User: The target is the NifU-like protein from Coxiellaceae.

Target sequence: MNYSKEVLDCFFSVRHSGVLMREHSQIKRGEIGTRDQGYVCKLHVRYELDEIKEAKFQAYGSVLAISACEYVCRWLENKTFKDAKKLTAIHICEKLNLSACETYVALIIERLCKKTLKD

Starting minibinder: SKEELEAAIADIERRIDKANRNYFDGQDSAERNAKSAKELEKGYAYYEEVFNKELKELKAIFKELLELQEKQ

Backbone model:
Amino acid sequence: MNYSKEVLDCFFSVRHSGVLMREHSQIKRGEIGTRDQGYVCKLHVRYELDEIKEAKFQAYGSVLAISACEYVCRWLENKTFKDAKKLTAIHICEKLNLSACETYVALIIERLCKKTLKD
Amino acid sequence: SKEELEAAIADIERRIDKANRNYFDGQDSAERNAKSAKELEKGYAYYEEVFNKELKELKAIFKELLELQEKQ
């Protein structure tokens, strides 16, 4: 199986892996999946007013899962909540040039983002 | 050969997957065991350092294998 250039660019340049711990910061956290389902993805978002300032992820999974989470964290930074909620699985598939058998990851990450960003 | 390269790539993918799973498990362990925010922060930092060191070596190998595959 060949990964797209876009997937590999994210995988080889991961800089958003980790967690957010700030005593006086506003942070939203979300999680999707279970170990029994074969995946767990967590997203941490720090914001000020309505703007996302920092995003981090933890992913139990593969090269593809890591890459998708990294891309989404990059995309989320400096977005307002209104704009960030517009993220779709289609957007993720297109930007990472995912094959049909890889689209499940985009669906998982879309759901994770919507869960994390809900009020 | 082509077959040997494909097998090496598959092996490195498995090792990367295991390293990431170990990192995730370490983060969960830090969360369960910490008794203060300071202790939690140290736990997170430790497992991130271990993961980054391991992943650096694996990524270097993976990149070389992918470059060889592309040249075929």

All structures and effects on binding here come from computation, not experiment.

What does the binder substitution N20->S do?

Reply: The predicted effect is strongly positive, and this variant becomes the reference. On helix 1, N20 only grazes target A59, Y60, G61 and I66. S20 hydrogen-bonds to the G61 backbone, and binder I16 gains packing against target V63. The shorter side chain probably lets the helix settle closer.

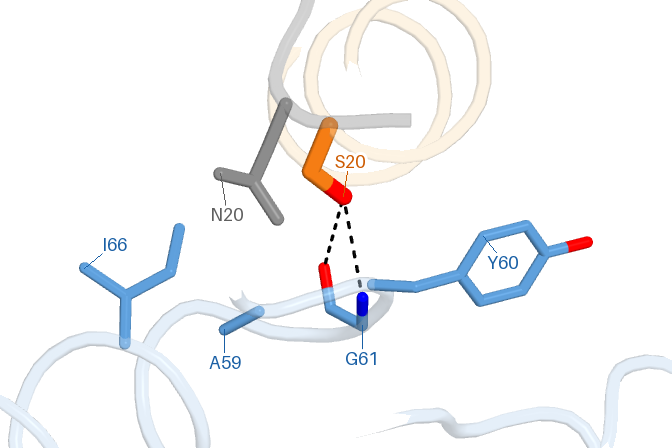
N20->S beside target A59, Y60, G61 and I66, with the old side chain gray, the new one orange and target residues blue. These views use one predicted model apiece and draw its polar contacts as dashes; the description keeps to bonds found in a majority of the models.

User: What about E31->D with L40->N?

Reply: This variant scores below the reference. On helix 1, the shorter D31 loses the salt bridge E31 makes with target K42. On helix 2, polar N40 gives up most of leucine's packing on target M21. The binder's S20 hydrogen bond, its I16 contact with target V63 and its D28 bridge to K42 also disappear. Either substitution could be responsible.

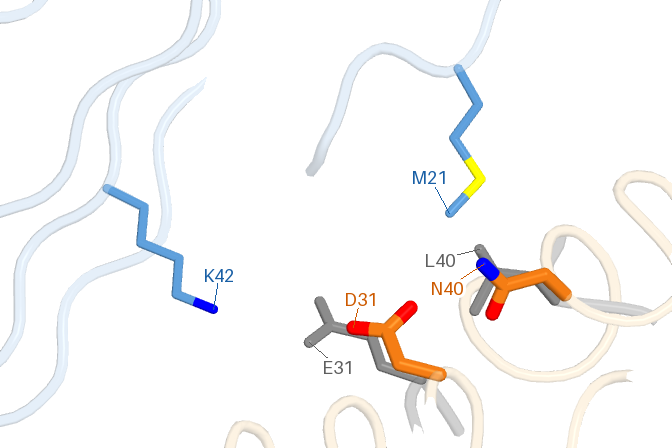
L40->N and E31->D with target M21 and K42.

User: How does D17->E with F51->H fare?

Reply: Predicted binding is greatly improved, and both substitutions enter the reference. On helix 1, D17 hardly reaches target G61 and S62, whereas the longer E17 packs against them. Binder Q27 also gains packing on target Q58. Position 51 on helix 2 has no lasting target contact either way, so the added reach at 17 is the likelier cause, though it is not isolated.

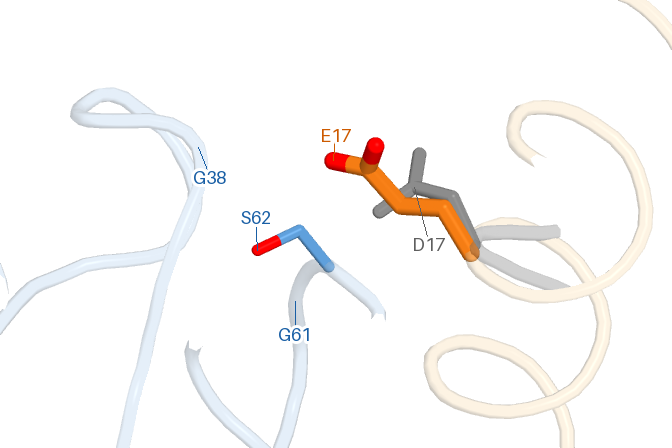
D17->E with target G38, G61 and S62.

User: And R21->F with L66->F?

Reply: The pair scores far below the reference. Binder F21 rests on target Y60, as arginine does. On helix 2, L66 touches target L8 and F12, but F66 keeps only L8. Binder E17, F24 and Q27 lose packing on target G61, R35 and Q58, respectively, while binder E48 and F62 gain contacts with target S17 and L8. The rigid rings may shift how the helices sit.

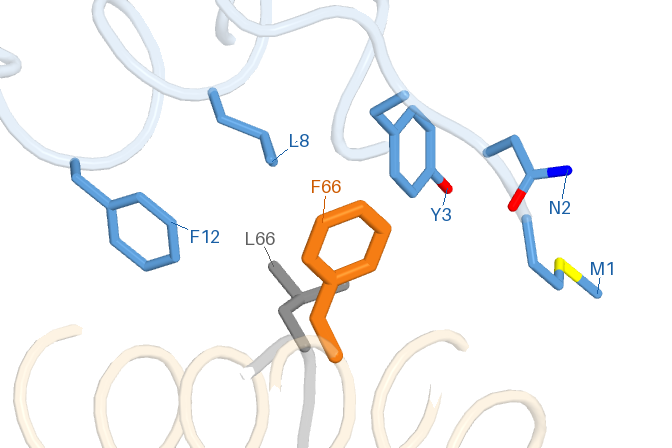
L66->F with target M1, N2, Y3, L8 and F12.

User: What happens with E31->K and Y44->R?

Reply: Predicted binding is sharply reduced. Reversing the charge at binder position 31 removes the salt bridge to target K42. On helix 2, the Y44 ring lies against target V19 and M21, a nonpolar patch that arginine only brushes. Binder F24 also loses target R35, and Q27 loses target Q58. Both substitutions plausibly contribute.

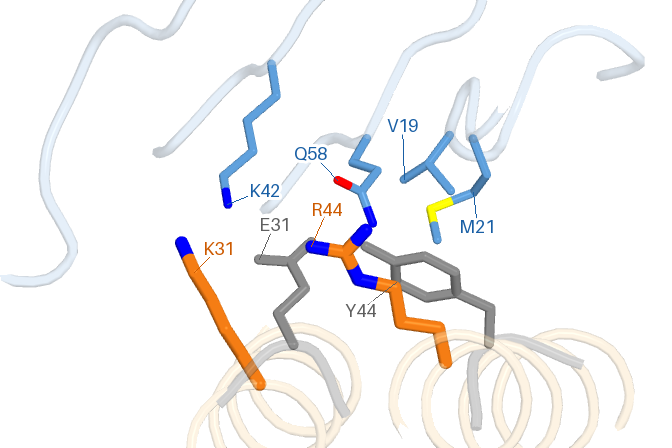
Y44->R and E31->K with target V19, M21, K42 and Q58.

User: What about Q27->N with A37->E?

Reply: Predicted binding is essentially unchanged, so the reference stays. On helix 1, N27 keeps the hydrogen bond to target Q58 but not the packing. On helix 2, A37 skims target M21, while E37 sits near the like-charged target E23. Neither difference appears to matter much.

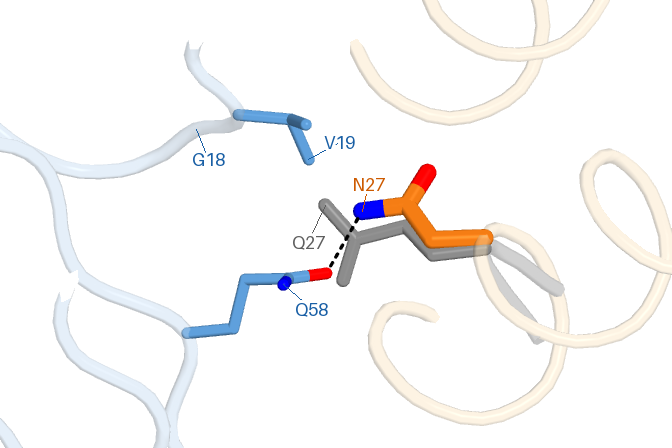
Q27->N with target G18, V19 and Q58.

User: How do S20->E and Q69->N compare?

Reply: Their predicted effect is negative. Binder E20 packs on target I66 but forfeits serine's hydrogen bond to G61, and binder I16 leaves target V63. Near the end of helix 2, N69 loses only faint contact with target M1 and N2. This suggests that position 20 suits a small hydrogen-bond donor.

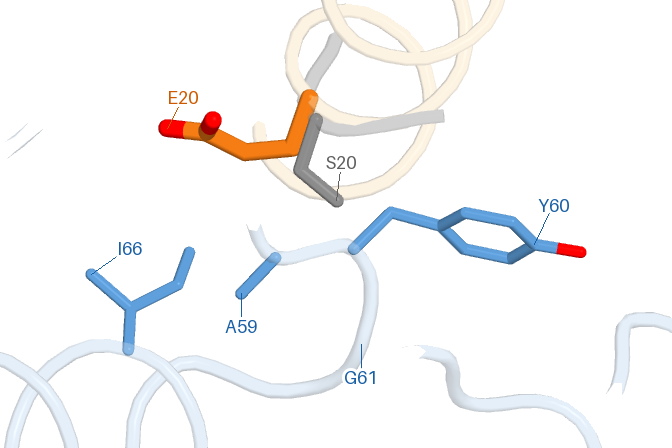
S20->E with target A59, Y60, G61 and I66.

User: And D28->Y with E41->H?

Reply: This variant scores far below the reference. On helix 1, D28 forms salt bridges with target R35 and K42, whereas uncharged Y28 finds no stable partner. Binder F24 also loses target R35 and A59. Position 41 on helix 2 packs on target M21 either way, so the lost acid is the more probable cause.

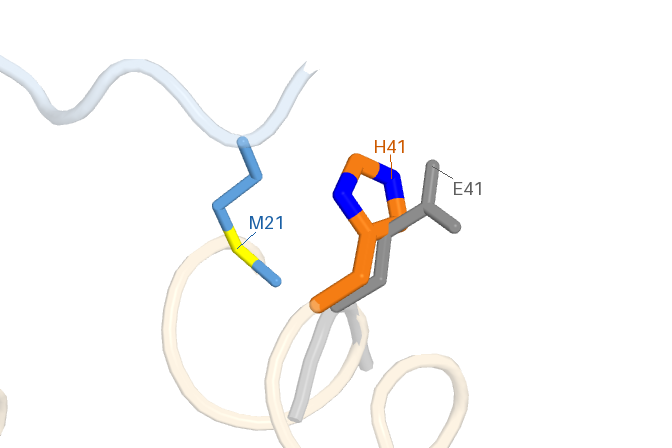
E41->H with target M21.

User: What do R21->K and F24->L do?

Reply: Predicted binding is improved, making this the new reference. On helix 1, L24 retains phenylalanine's contacts with target R35, V40, K42 and Y60, but releases Q58 and A59. Binder Y23 now packs on Q58 and hydrogen-bonds to target S17, and binder S20 gains packing on Y60. Binder K21 still touches Y60, although near the positive R35. The smaller leucine may let its neighbors approach, but the two substitutions cannot be credited separately.

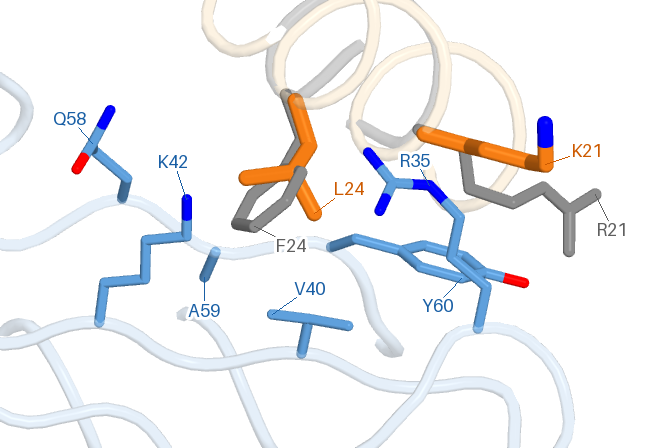
F24->L and R21->K with target R35, V40, K42, Q58, A59 and Y60.

User: What about E13->L with K21->E?

Reply: The predicted effect is neutral, and neither is kept. On helix 1, L13 preserves packing on target Y3 without glutamate's hydrogen bond. Binder E21 stays on target Y60 and removes the like-charge pairing with R35, while binder F62 trades target V63 for L8. These changes may be minor or may cancel.

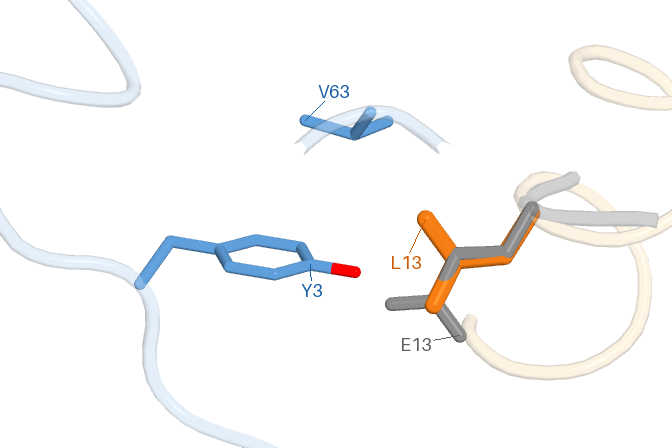
E13->L with target Y3 and V63.

User: And Y44->F alone?

Reply: It scores about level with the reference, which keeps Y44. Both rings pack against target V19 and M21, so the hydroxyl seems dispensable on this nonpolar patch.

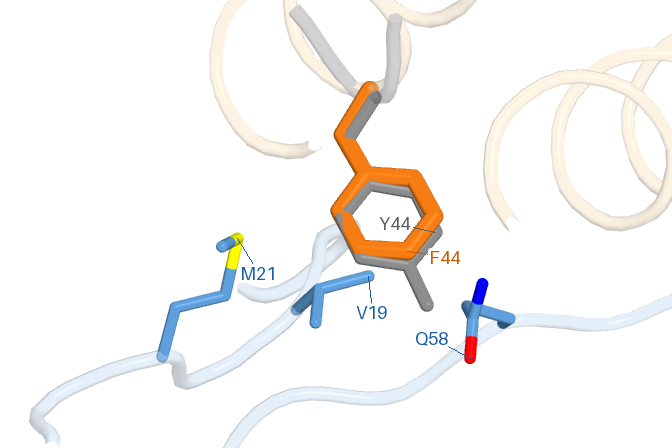
Y44->F with target V19, M21 and Q58.

User: How does K21->Q with F62->D fare?

Reply: The predicted effect is strongly negative. In the reference, binder K21 touches target Y60, and F62 on helix 2 nestles among target Y3, F11, F12 and V63. The variant cannot be placed reliably, so its contacts are unknown. Burying a charge in that hydrophobic cluster is a likely cause, especially as position 21 accepts other polar residues.

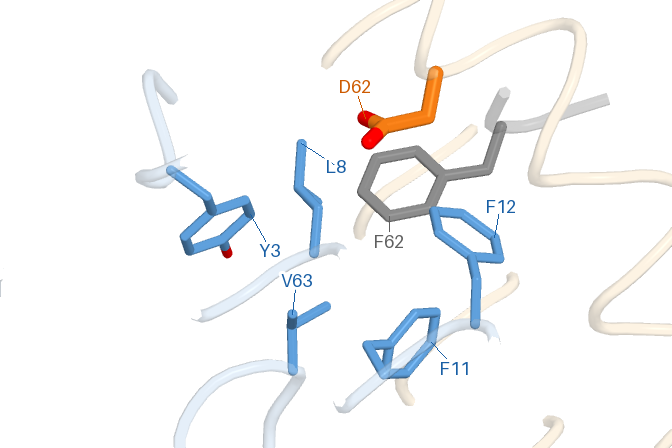
F62->D with target Y3, L8, F11, F12 and V63.

User: What happens with L24->F and D25->V?

Reply: Predicted binding is greatly reduced. On helix 1, valine cannot replace the salt bridge from D25 to target R35. Binder F24 regains target Q58 and A59 but loses R35, and binder Y23 loses its hydrogen bond to target S17. Earlier references accommodate F24, so the missing acid probably matters, though the ring may add to the cost.

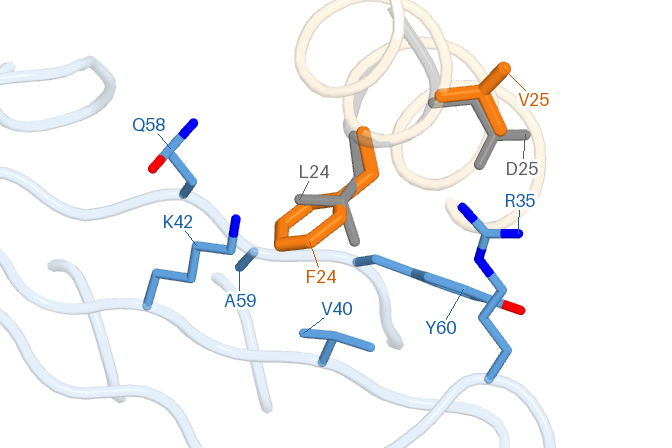
L24->F and D25->V with target R35, V40, K42, Q58, A59 and Y60.

User: What about E41->Q with F62->L?

Reply: The variant scores much like the reference and is not carried forward. Binder Q41 maintains the packing on target M21. L62 holds target F11 and F12 but drops Y3 and V63, and binder L66 loses F12. A smaller hydrophobic side chain apparently suffices at 62.

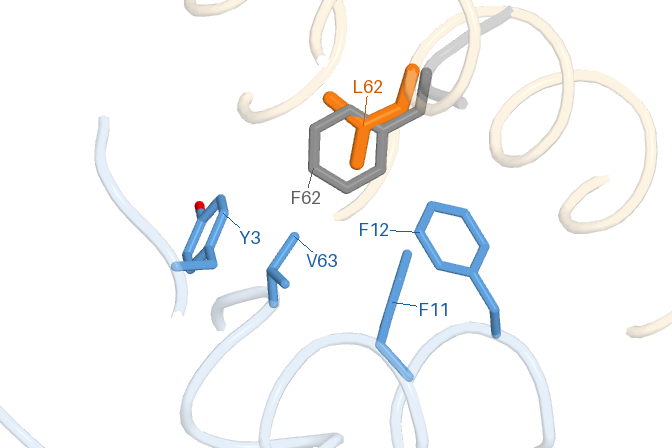
F62->L with target Y3, F11, F12 and V63.

User: And K63->R?

Reply: Predicted binding is about unchanged, so K63 stays. At this helix 2 position, either long, positive side chain lies against target F12, which is consistent with their being interchangeable.

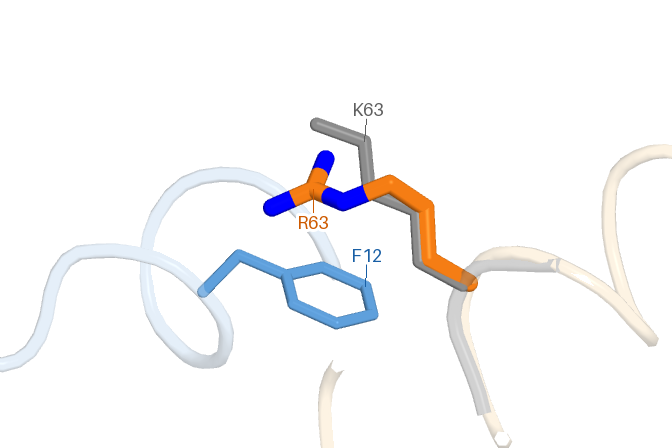
K63->R with target F12.

User: What do E17->S and Y23->V do?

Reply: Together they score below the reference. Serine at binder position 17 replaces packing on target G61 and S62 with a hydrogen bond to the G61 backbone. Binder V23 loses tyrosine's hydrogen bond to target S17 and its packing on Q58, and binder I16 slips off target V63. The new bond seemingly cannot offset the shorter reach of both side chains.

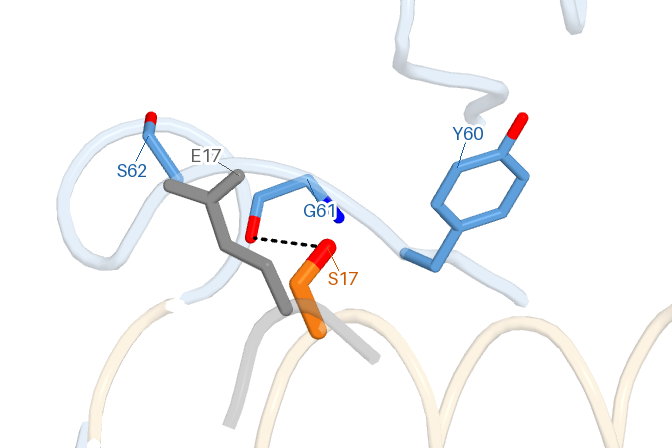
E17->S with target Y60, G61 and S62.

User: How does Y23->I with D28->L fare?

Reply: The predicted effect is large and negative. Binder I23 loses target S17 and Q58, while L28 merely grazes target K42 in place of the salt bridges to R35 and K42. Binder E31 picks up a bridge to K42, but I16, S20 and L24 lose their links to target V63, G61 and R35, respectively. Nonpolar replacements appear poorly matched to these polar partners, although their shares of the loss are unresolved.

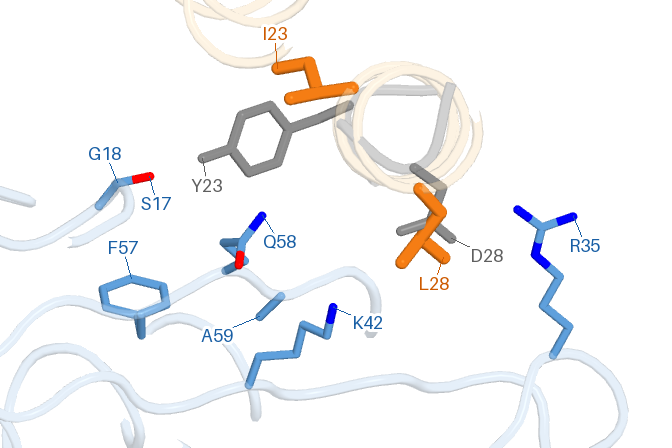
Y23->I and D28->L with target S17, G18, R35, K42, F57, Q58 and A59.

User: Which design is best overall?

Reply: The reference carrying D17->E, N20->S, R21->K, F24->L and F51->H is best. It scores far above the start, and its interface is predicted with confidence.

Final sequence: SKEELEAAIADIERRIEKASKNYLDGQDSAERNAKSAKELEKGYAYYEEVHNKELKELKAIFKELLELQEKQ

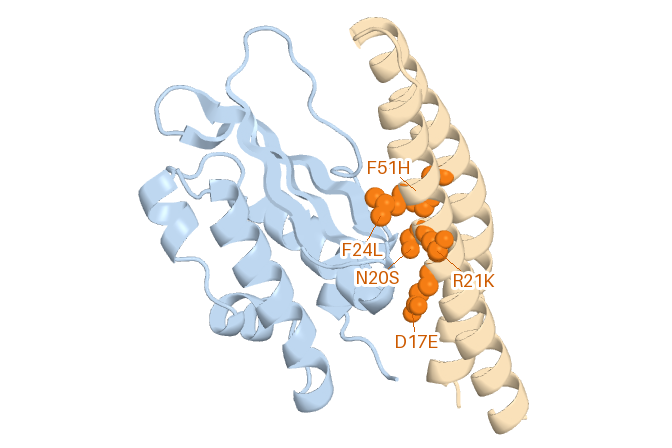
The final complex, with the target pale blue, the binder pale orange and side chains that differ from the start as orange spheres.

User: What does this target want from a binder?

Reply: On helix 1, the predictions favor a close fit against target Y60, G61 and S62. A small hydrogen-bond donor, serine, at binder position 20 is the only gain traced to a single substitution. Paired substitutions point to glutamate's reach at 17, tyrosine at 23 for target S17 and Q58, leucine at 24, and acids at 25 and 28 facing target R35 and K42.

On helix 2, they favor hydrophobic cover: leucine at 40 and an aromatic ring at 44 over the target's V19 and M21 patch, phenylalanine or leucine at 62 against target F11 and F12, and leucine at 66. Binder positions 13, 21, 27, 37, 41 and 63 tolerate some variation.

The changes to avoid, judging mostly from pairs, are a larger side chain at 20, a charge at 44 or 62, aliphatic residues at 23, loss of the acid at 25 or 28, shortening or reversing the charge of E31, and phenylalanines at both 21 and 66.